# Fitting a helical minibinder to a bacterial cystathionine beta-lyase

How can a small helical protein satisfy a surface that mixes greasy side chains, positive charges and exposed backbone? Hydrophobic groups need close-fitting cover, while polar groups that give up water need new partners. This site on a bacterial cystathionine beta-lyase poses both problems to a 68-residue binder.

The target sequence, possibly one domain of the enzyme: MNVLSMHALIGAYSSDGRVWMEELKKVLESNINLVYSFFQNEVQGVSLRKPEGTYVVVPNFENWCKVHGRTFDELLRSGVEVGVLWRDGRQFHIPYGIRLALGLPTQKLEEVLHRLKQYVL

The starting binder: SEEAWEALLLDYINEFVAARGSMTPEEAQALVDRLEVVFDYFVDEGDYDEATIAEGVIDHIEYEFGLN

Co-folded model of the target and the binder:
Amino acid sequence: MNVLSMHALIGAYSSDGRVWMEELKKVLESNINLVYSFFQNEVQGVSLRKPEGTYVVVPNFENWCKVHGRTFDELLRSGVEVGVLWRDGRQFHIPYGIRLALGLPTQKLEEVLHRLKQYVL
Amino acid sequence: SEEAWEALLLDYINEFVAARGSMTPEEAQALVDRLEVVFDYFVDEGDYDEATIAEGVIDHIEYEFGLN
């Protein structure tokens, strides 16, 4: 068992689902902020607004695809090929949107964003 | 009702935290499938905070159990 991984991910080993959920919410808030910073500061052509009119953090790659001459399906595949856990946002009615997994240890999300920057975007 | 769906989300979270030490990948996938229904409900209703929580739970279980 990786004790450091458990401490870094979601609070202590709580058997109370509400306590566990509140700790998850803190991790999600931190990870959402990290994703916003990444797409604002390290990538061009991807729009991501604070969730006000969207229910999920879903960066939109329409302009990116246009500028780079890549189809949306090609973009989706390229992330999967380098081990990025991301999902087609079209199932959530957001064309050109891709959903990144956020319920991860922050260190793992940083690794995902690094792979995206280096190999995909 | 909204309150019933919020209670269901919490019930599934309680199921996860109670069983995670002995849960099989098949059981984890089954729980993810049920959480997807909860997520879809909150998305359809525009309940963004709860949808985000449901998605986060799904992400965590998938990460923990290596599900795709």

Every structure here is computed, and every effect on binding is a judgement drawn from the modelled interface rather than a measurement. Each mutant is compared with the parent, meaning the best design so far. Changed residues always belong to the binder.

## A19->N and Y48->L

Would a mutant with A19->N and Y48->L bind better or worse than the parent? Far worse, the prediction says. Position 19 in helix 1 has no steady contact either way. In helix 3, Y48 rests against the target's Y55, whereas leucine meets the target's T54 and the binder shifts. Losing the aromatic pairing may matter in this setting, but the two changes are not separated.

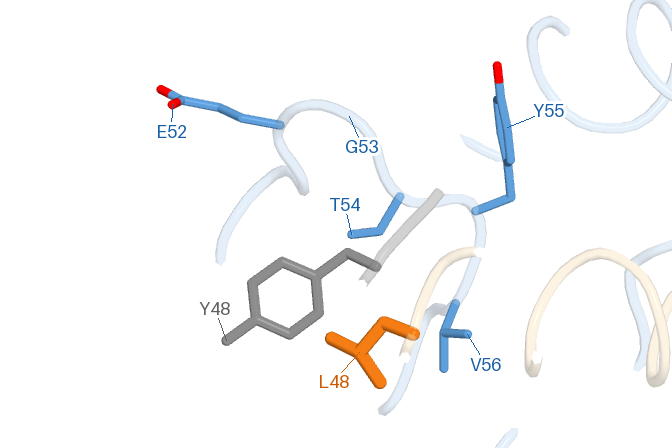
Y48->L near the target's T54, Y55 and V56, with the old side chain gray, the new one orange and target residues blue. Here and below, any dashes link polar atoms that lie close in one sampled model; a bond that most other predictions lack is treated as absent in the text.

## G21->D and D49->N

What do G21->D and D49->N mean for binding? Predicted binding is enhanced, and this mutant becomes the parent. Loop position 21 stays off the interface. D49 has no steady partner, but asparagine lies against the target's T54 and Y55, hydrogen bonding to the threonine and to the tyrosine's backbone. An amide can donate hydrogen bonds that a carboxylate cannot, which plausibly helps. The binder's Y48 also gains contact with the target's F92 and H93.

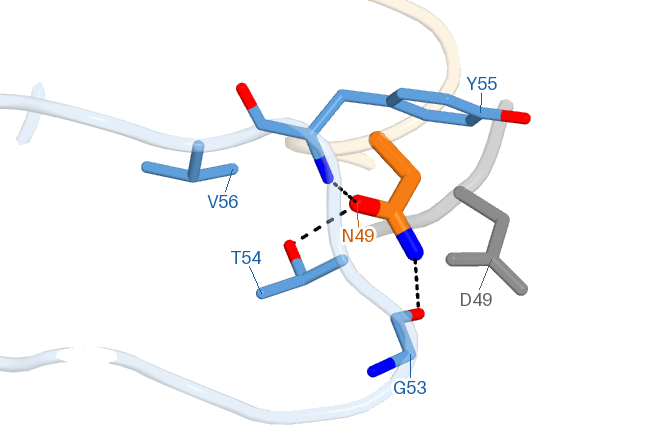
D49->N beside the target's T54 and Y55.

## N14->S, V17->H, N49->F and D59->T

Is binding worse or better with N14->S, V17->H, N49->F and D59->T? It is predicted to be much worse. S14 loses asparagine's hydrogen bond to the target's G17 backbone, and H17 trades contact with the target's W20 for a backbone bond at the target's S14. F49 still touches the target's Y55 but cannot hydrogen bond. T59 gives up aspartate's salt bridge to the target's R87 and its bond to the L102 backbone. Any of these losses could contribute.

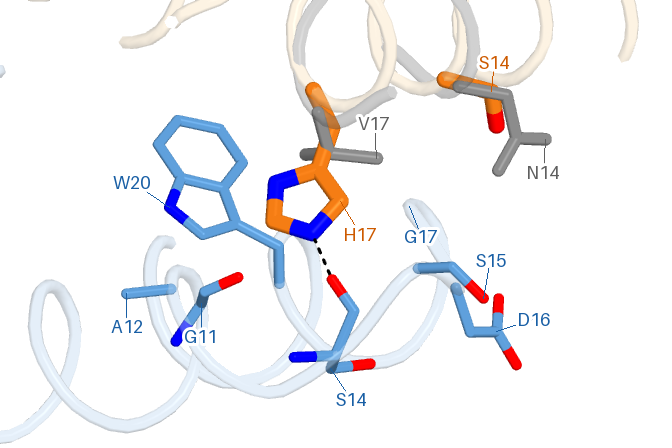
V17->H and N14->S near the target's S14, S15, G17 and W20.

## L10->K, R20->Y, V43->N and E62->K

How do L10->K, R20->Y, V43->N and E62->K alter recognition of the target? It worsens sharply in the model, although Y20 settles against the target's H7. Lysine abandons L10's contact with the target's G17 and R18, and asparagine abandons V43's with the target's Q91 and F92. Polar groups probably cover these patches poorly. K62 also puts a positive charge where glutamate lay near the target's R87.

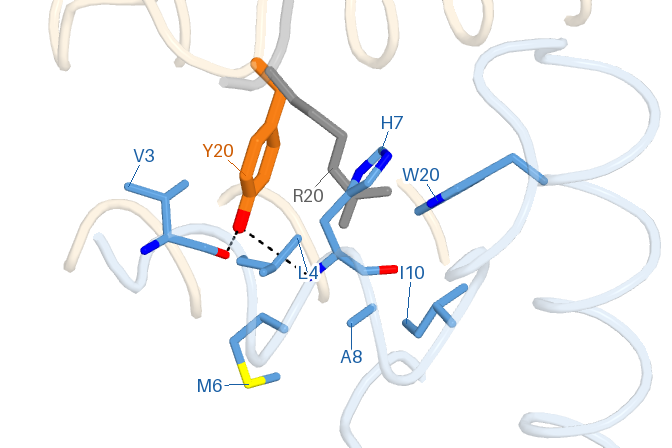
R20->Y near the target's H7, I10 and W20.

## F39->L and E55->F

Does the F39->L, E55->F mutant bind better or worse than the parent? Neither: predicted binding is about the same, so the parent stays. In helix 2, leucine keeps contact with the target's F92. F55 exchanges glutamate's salt bridges to the target's R87 and R99 for packing against the target's V56, F92, R99 and L102. The binder's E36 now pairs with both arginines, which may offset the loss.

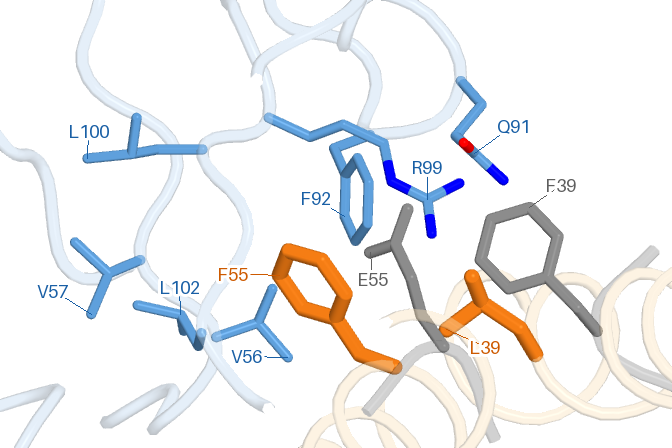
E55->F and F39->L among the target's V56, F92, R99 and L102.

## N14->L and E64->Y

What follows for binding from N14->L and E64->Y? A large reduction is predicted. Leucine touches the target's G17 but cannot reproduce asparagine's backbone hydrogen bond. E64 only grazes the target's H7, and tyrosine finds no steady partner. The binder shifts, and its Y48 leaves the target's F92 and H93, suggesting that the N14 bond may help set the orientation.

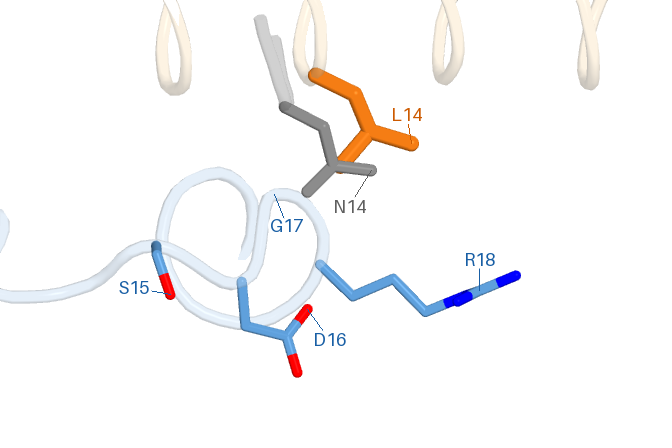
N14->L beside the target's G17 and R18.

## E55->D and Y63->H

Do E55->D and Y63->H make binding worse or better? Far worse in the prediction, which cannot place the binder reliably. In the parent, E55 reaches the target's R87 and R99, while Y63 covers the target's L104, P105 and K108. Both replacements are shorter. Since E55->F was tolerated alongside F39->L, lost salt bridges alone are an uncertain explanation.

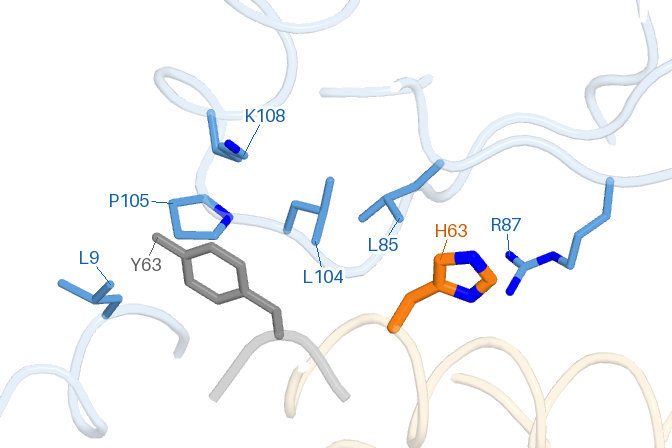
Y63->H, laid onto the parent's pose, near the target's L104, P105 and K108.

## A51->R, I53->T, D59->A and E62->D

What happens to recognition with A51->R, I53->T, D59->A and E62->D? Predicted recognition deteriorates greatly, with no dependable binding arrangement. Alanine cannot make D59's bonds to the target's R87 and the backbone of L102 and G103. Threonine offers less hydrophobic surface where I53 meets the target's M21, K25 and Y55. Those seem likelier causes than the changes at 51 and 62, where contact was faint.

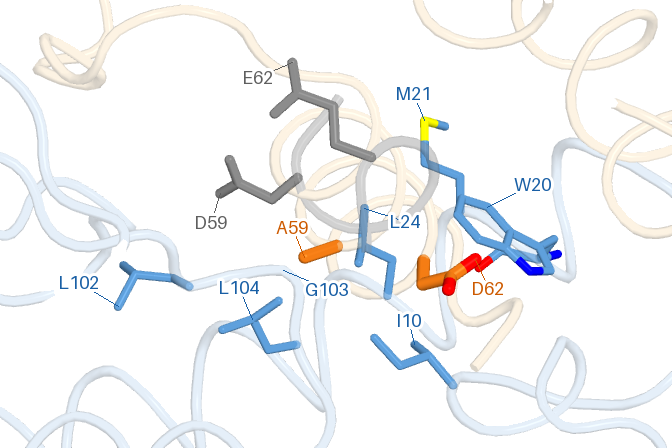
D59->A and E62->D, laid onto the parent's pose, with the target's L102, G103 and L104.

## I13->N, V43->Y, V57->M and Y63->F

Would I13->N, V43->Y, V57->M and Y63->F give a better binder than the parent? No, predicted binding drops steeply. F63 keeps the tyrosine's contacts. N13 adds a bond to the target's G17 backbone but places a polar group against the target's W20 and M21. M57 only brushes the target's W20 and L24, which valine sat against. Y43 reaches the target's V56 and F92, while the binder's Y48 loses F92. A poorer hydrophobic fit is a reasonable guess.

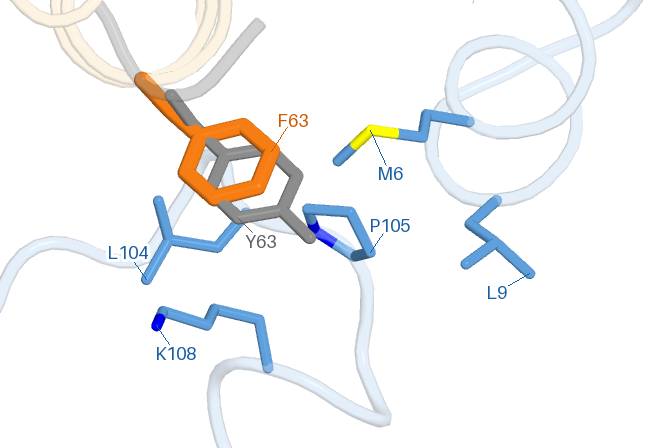
Y63->F beside the target's L104, P105 and K108.

## L10->Y and N49->L

What is the consequence of L10->Y and N49->L? Modelled binding is greatly reduced. Y10 lies on the target's M21 instead of G17 and R18, and the binder's N14 loses its backbone bond. L49 is close to asparagine in size and still meets the target's Y55, but it makes no hydrogen bonds. Size alone seems insufficient there, though position 10 may share the blame.

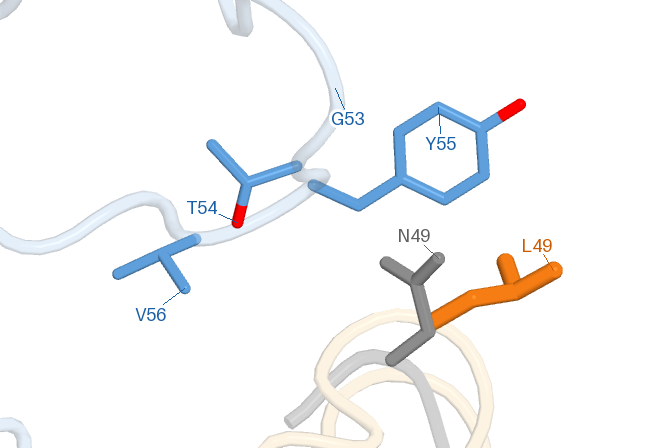
N49->L next to the target's T54 and Y55.

## N14->Y and T52->F

Is binding worse or better with N14->Y and T52->F? Much worse is the prediction, and the model settles on no convincing complex. Large rings replace the amide bonded to the target's G17 backbone and the small threonine beside the target's Y55. Crowding is plausible, but there are no trustworthy new contacts to confirm it.

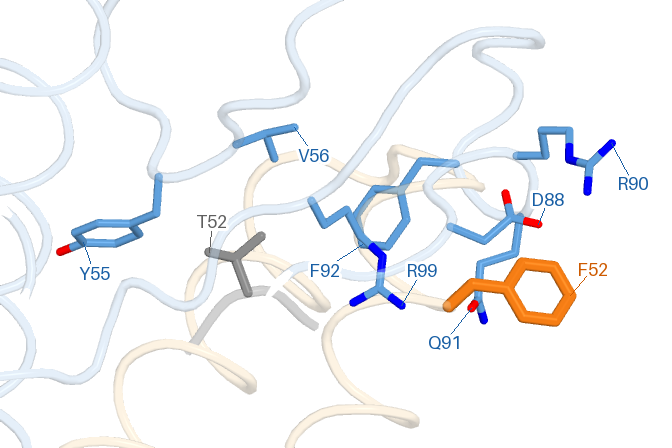
T52->F, laid onto the parent's pose, near the target's Y55, V56 and F92.

## N49->E and G56->V

How does recognition respond to N49->E and G56->V? It is predicted to worsen markedly. Glutamate stays against the target's T54 and Y55 without the amide's hydrogen bonds. Valine reaches the target's L24 and L28, which glycine only skims. That added hydrophobic contact either fails to compensate or itself crowds helix 3.

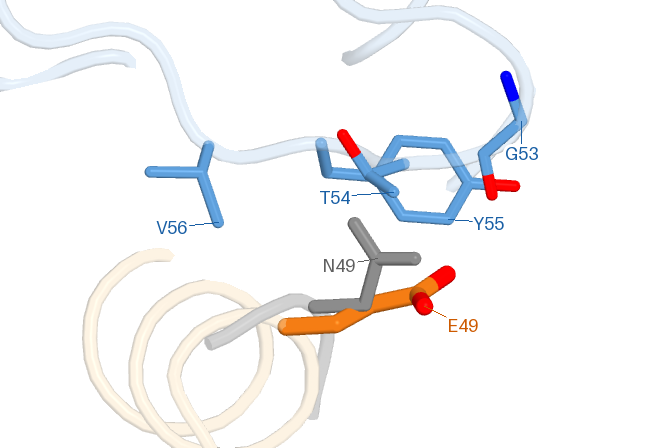
N49->E beside the target's T54 and Y55.

## N49->Y and G56->H

Does the N49->Y, G56->H mutant bind better or worse than the parent? Far worse, by prediction. Y49 keeps only contact with the target's Y55. H56 meets the target's L28, A101 and L102 and bonds to the L102 backbone, while the binder's D59 loses its bond to the target's G103. Both replacements of G56 accompany a loss of N49, so their own cost remains unknown.

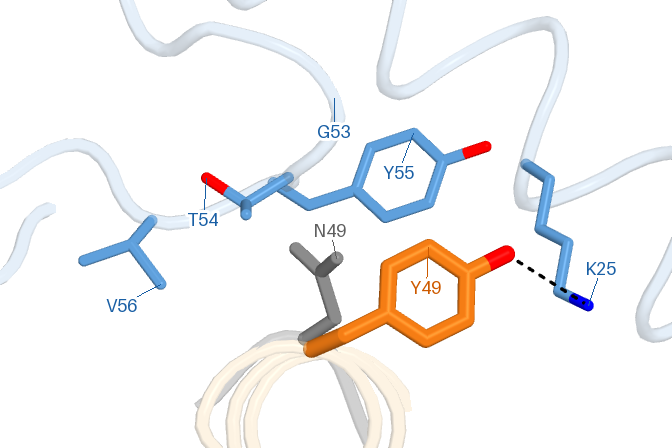
N49->Y near the target's K25, T54 and Y55.

## R20->Y, F39->M, D40->N and Y63->Q

What do R20->Y, F39->M, D40->N and Y63->Q do to binding? Predicted binding is reduced. Y20 again meets the target's H7, but M39 leaves the target's Q91 and F92, and N40 loses a faint contact with Q91. Q63 retains the target's L104 while releasing P105 and K108, suggesting that a ring covers this patch better.

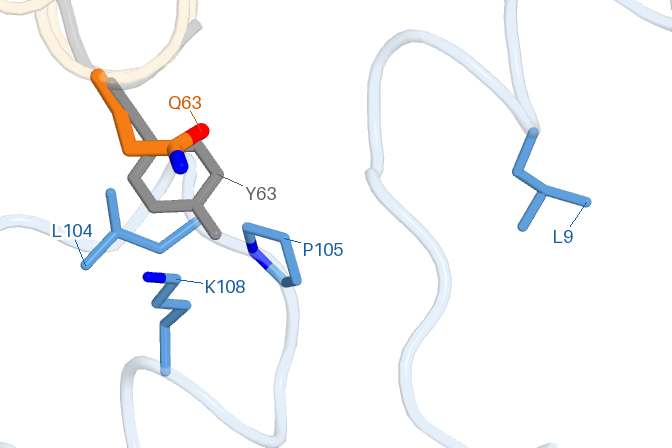
Y63->Q near the target's L104, P105 and K108.

## A18->K and V57->A

Is binding worse or better with A18->K and V57->A? Better, according to the model, and both changes pass to the new parent. Position 18 has no steady target contact before or after. A57 keeps the target's W20 and gives up L24. A smaller side chain might let helix 3 sit more comfortably, but the contacts do not explain the gain.

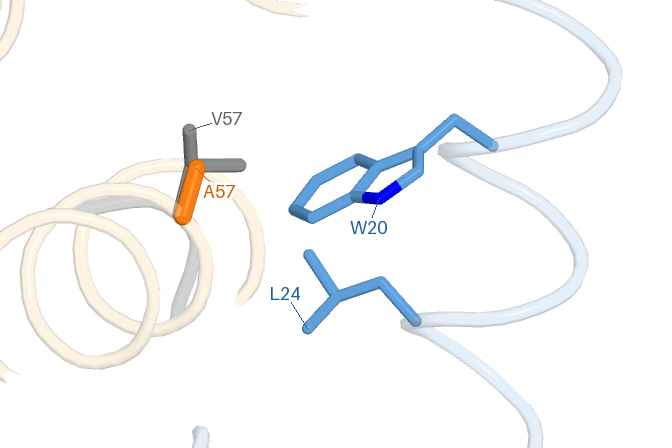
V57->A beside the target's W20 and L24.

## F16->Y and Y48->L

How do F16->Y and Y48->L affect recognition? Computed recognition worsens greatly. Y16 lies against the target's W20 as phenylalanine does, though its hydroxyl could be costly to bury. L48 gives up tyrosine's contact with the target's F92 and hydrogen bond to H93, moving to the target's V56. Reduced cover of F92 may contribute.

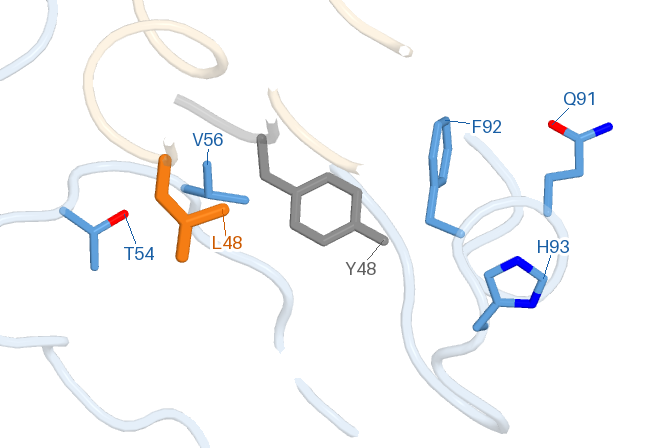
Y48->L among the target's V56, F92 and H93.

## F39->M, D44->N, Y48->L and A54->V

Would F39->M, D44->N, Y48->L and A54->V bind better or worse than the parent? Better: predicted binding improves, and all four changes are kept. Positions 44 and 54 make no steady target contact. L48 again lacks the bond to the target's H93, but this time stays on F92, as does M39. The binder's A51 joins them, D40 bonds to the target's Q91, and N49 to the target's T54. The fate of Y48->L thus appears to depend on its surroundings.

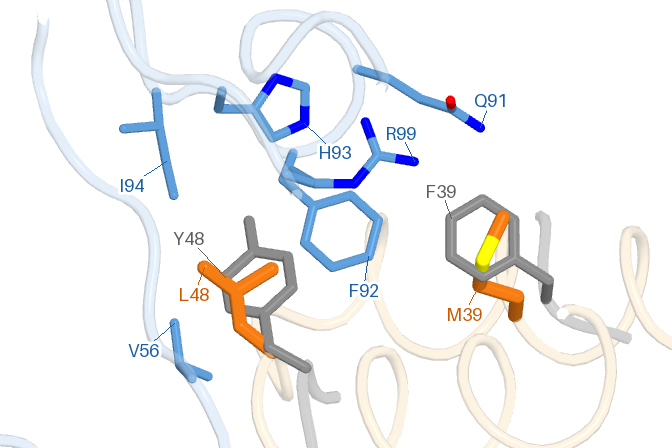
Y48->L and F39->M around the target's Q91, F92 and H93.

## What this target wants from a binder

The best design overall carries A18->K, G21->D, F39->M, D44->N, Y48->L, D49->N, A54->V and V57->A. Its interface is confidently modelled, and it is predicted to bind far better than the starting binder.

Its sequence: SEEAWEALLLDYINEFVKARDSMTPEEAQALVDRLEVVMDYFVNEGDLNEATIVEGAIDHIEYEFGLN

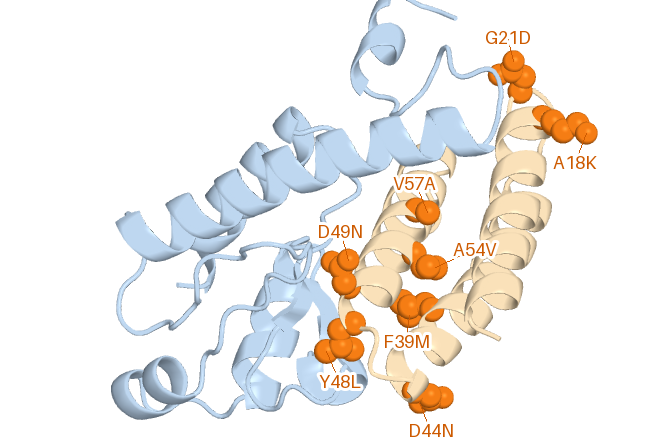
The whole final complex, with the target pale blue, the binder pale orange and side chains that differ from the start as orange spheres.

The predictions favor hydrophobic cover in two places. The binder's I13, F16, V17 and small A57 surround the target's W20 together with H60, while L10 rests nearby on the target's G17 and R18. The binder's M39, V43, L48 and A51 gather around the target's F92. A ring at binder position 63 also appears to suit the target's L104, P105 and K108.

They also favor short polar side chains facing exposed backbone: the binder's N14 at the target's G17, N49 at the target's T54 and Y55, and D59 at the target's L102 and G103. The binder's E55 and D59 supply negative charge to the target's arginines, although position 55 can accept a ring in at least one setting.

The predictions argue against replacing N14, N49 or D59, putting polar groups at binder positions 13, 43 or 53, and adding bulk at 57. Because every mutant combines changes, these preferences are inferences, best supported where different replacements point the same way, as at N14 and N49.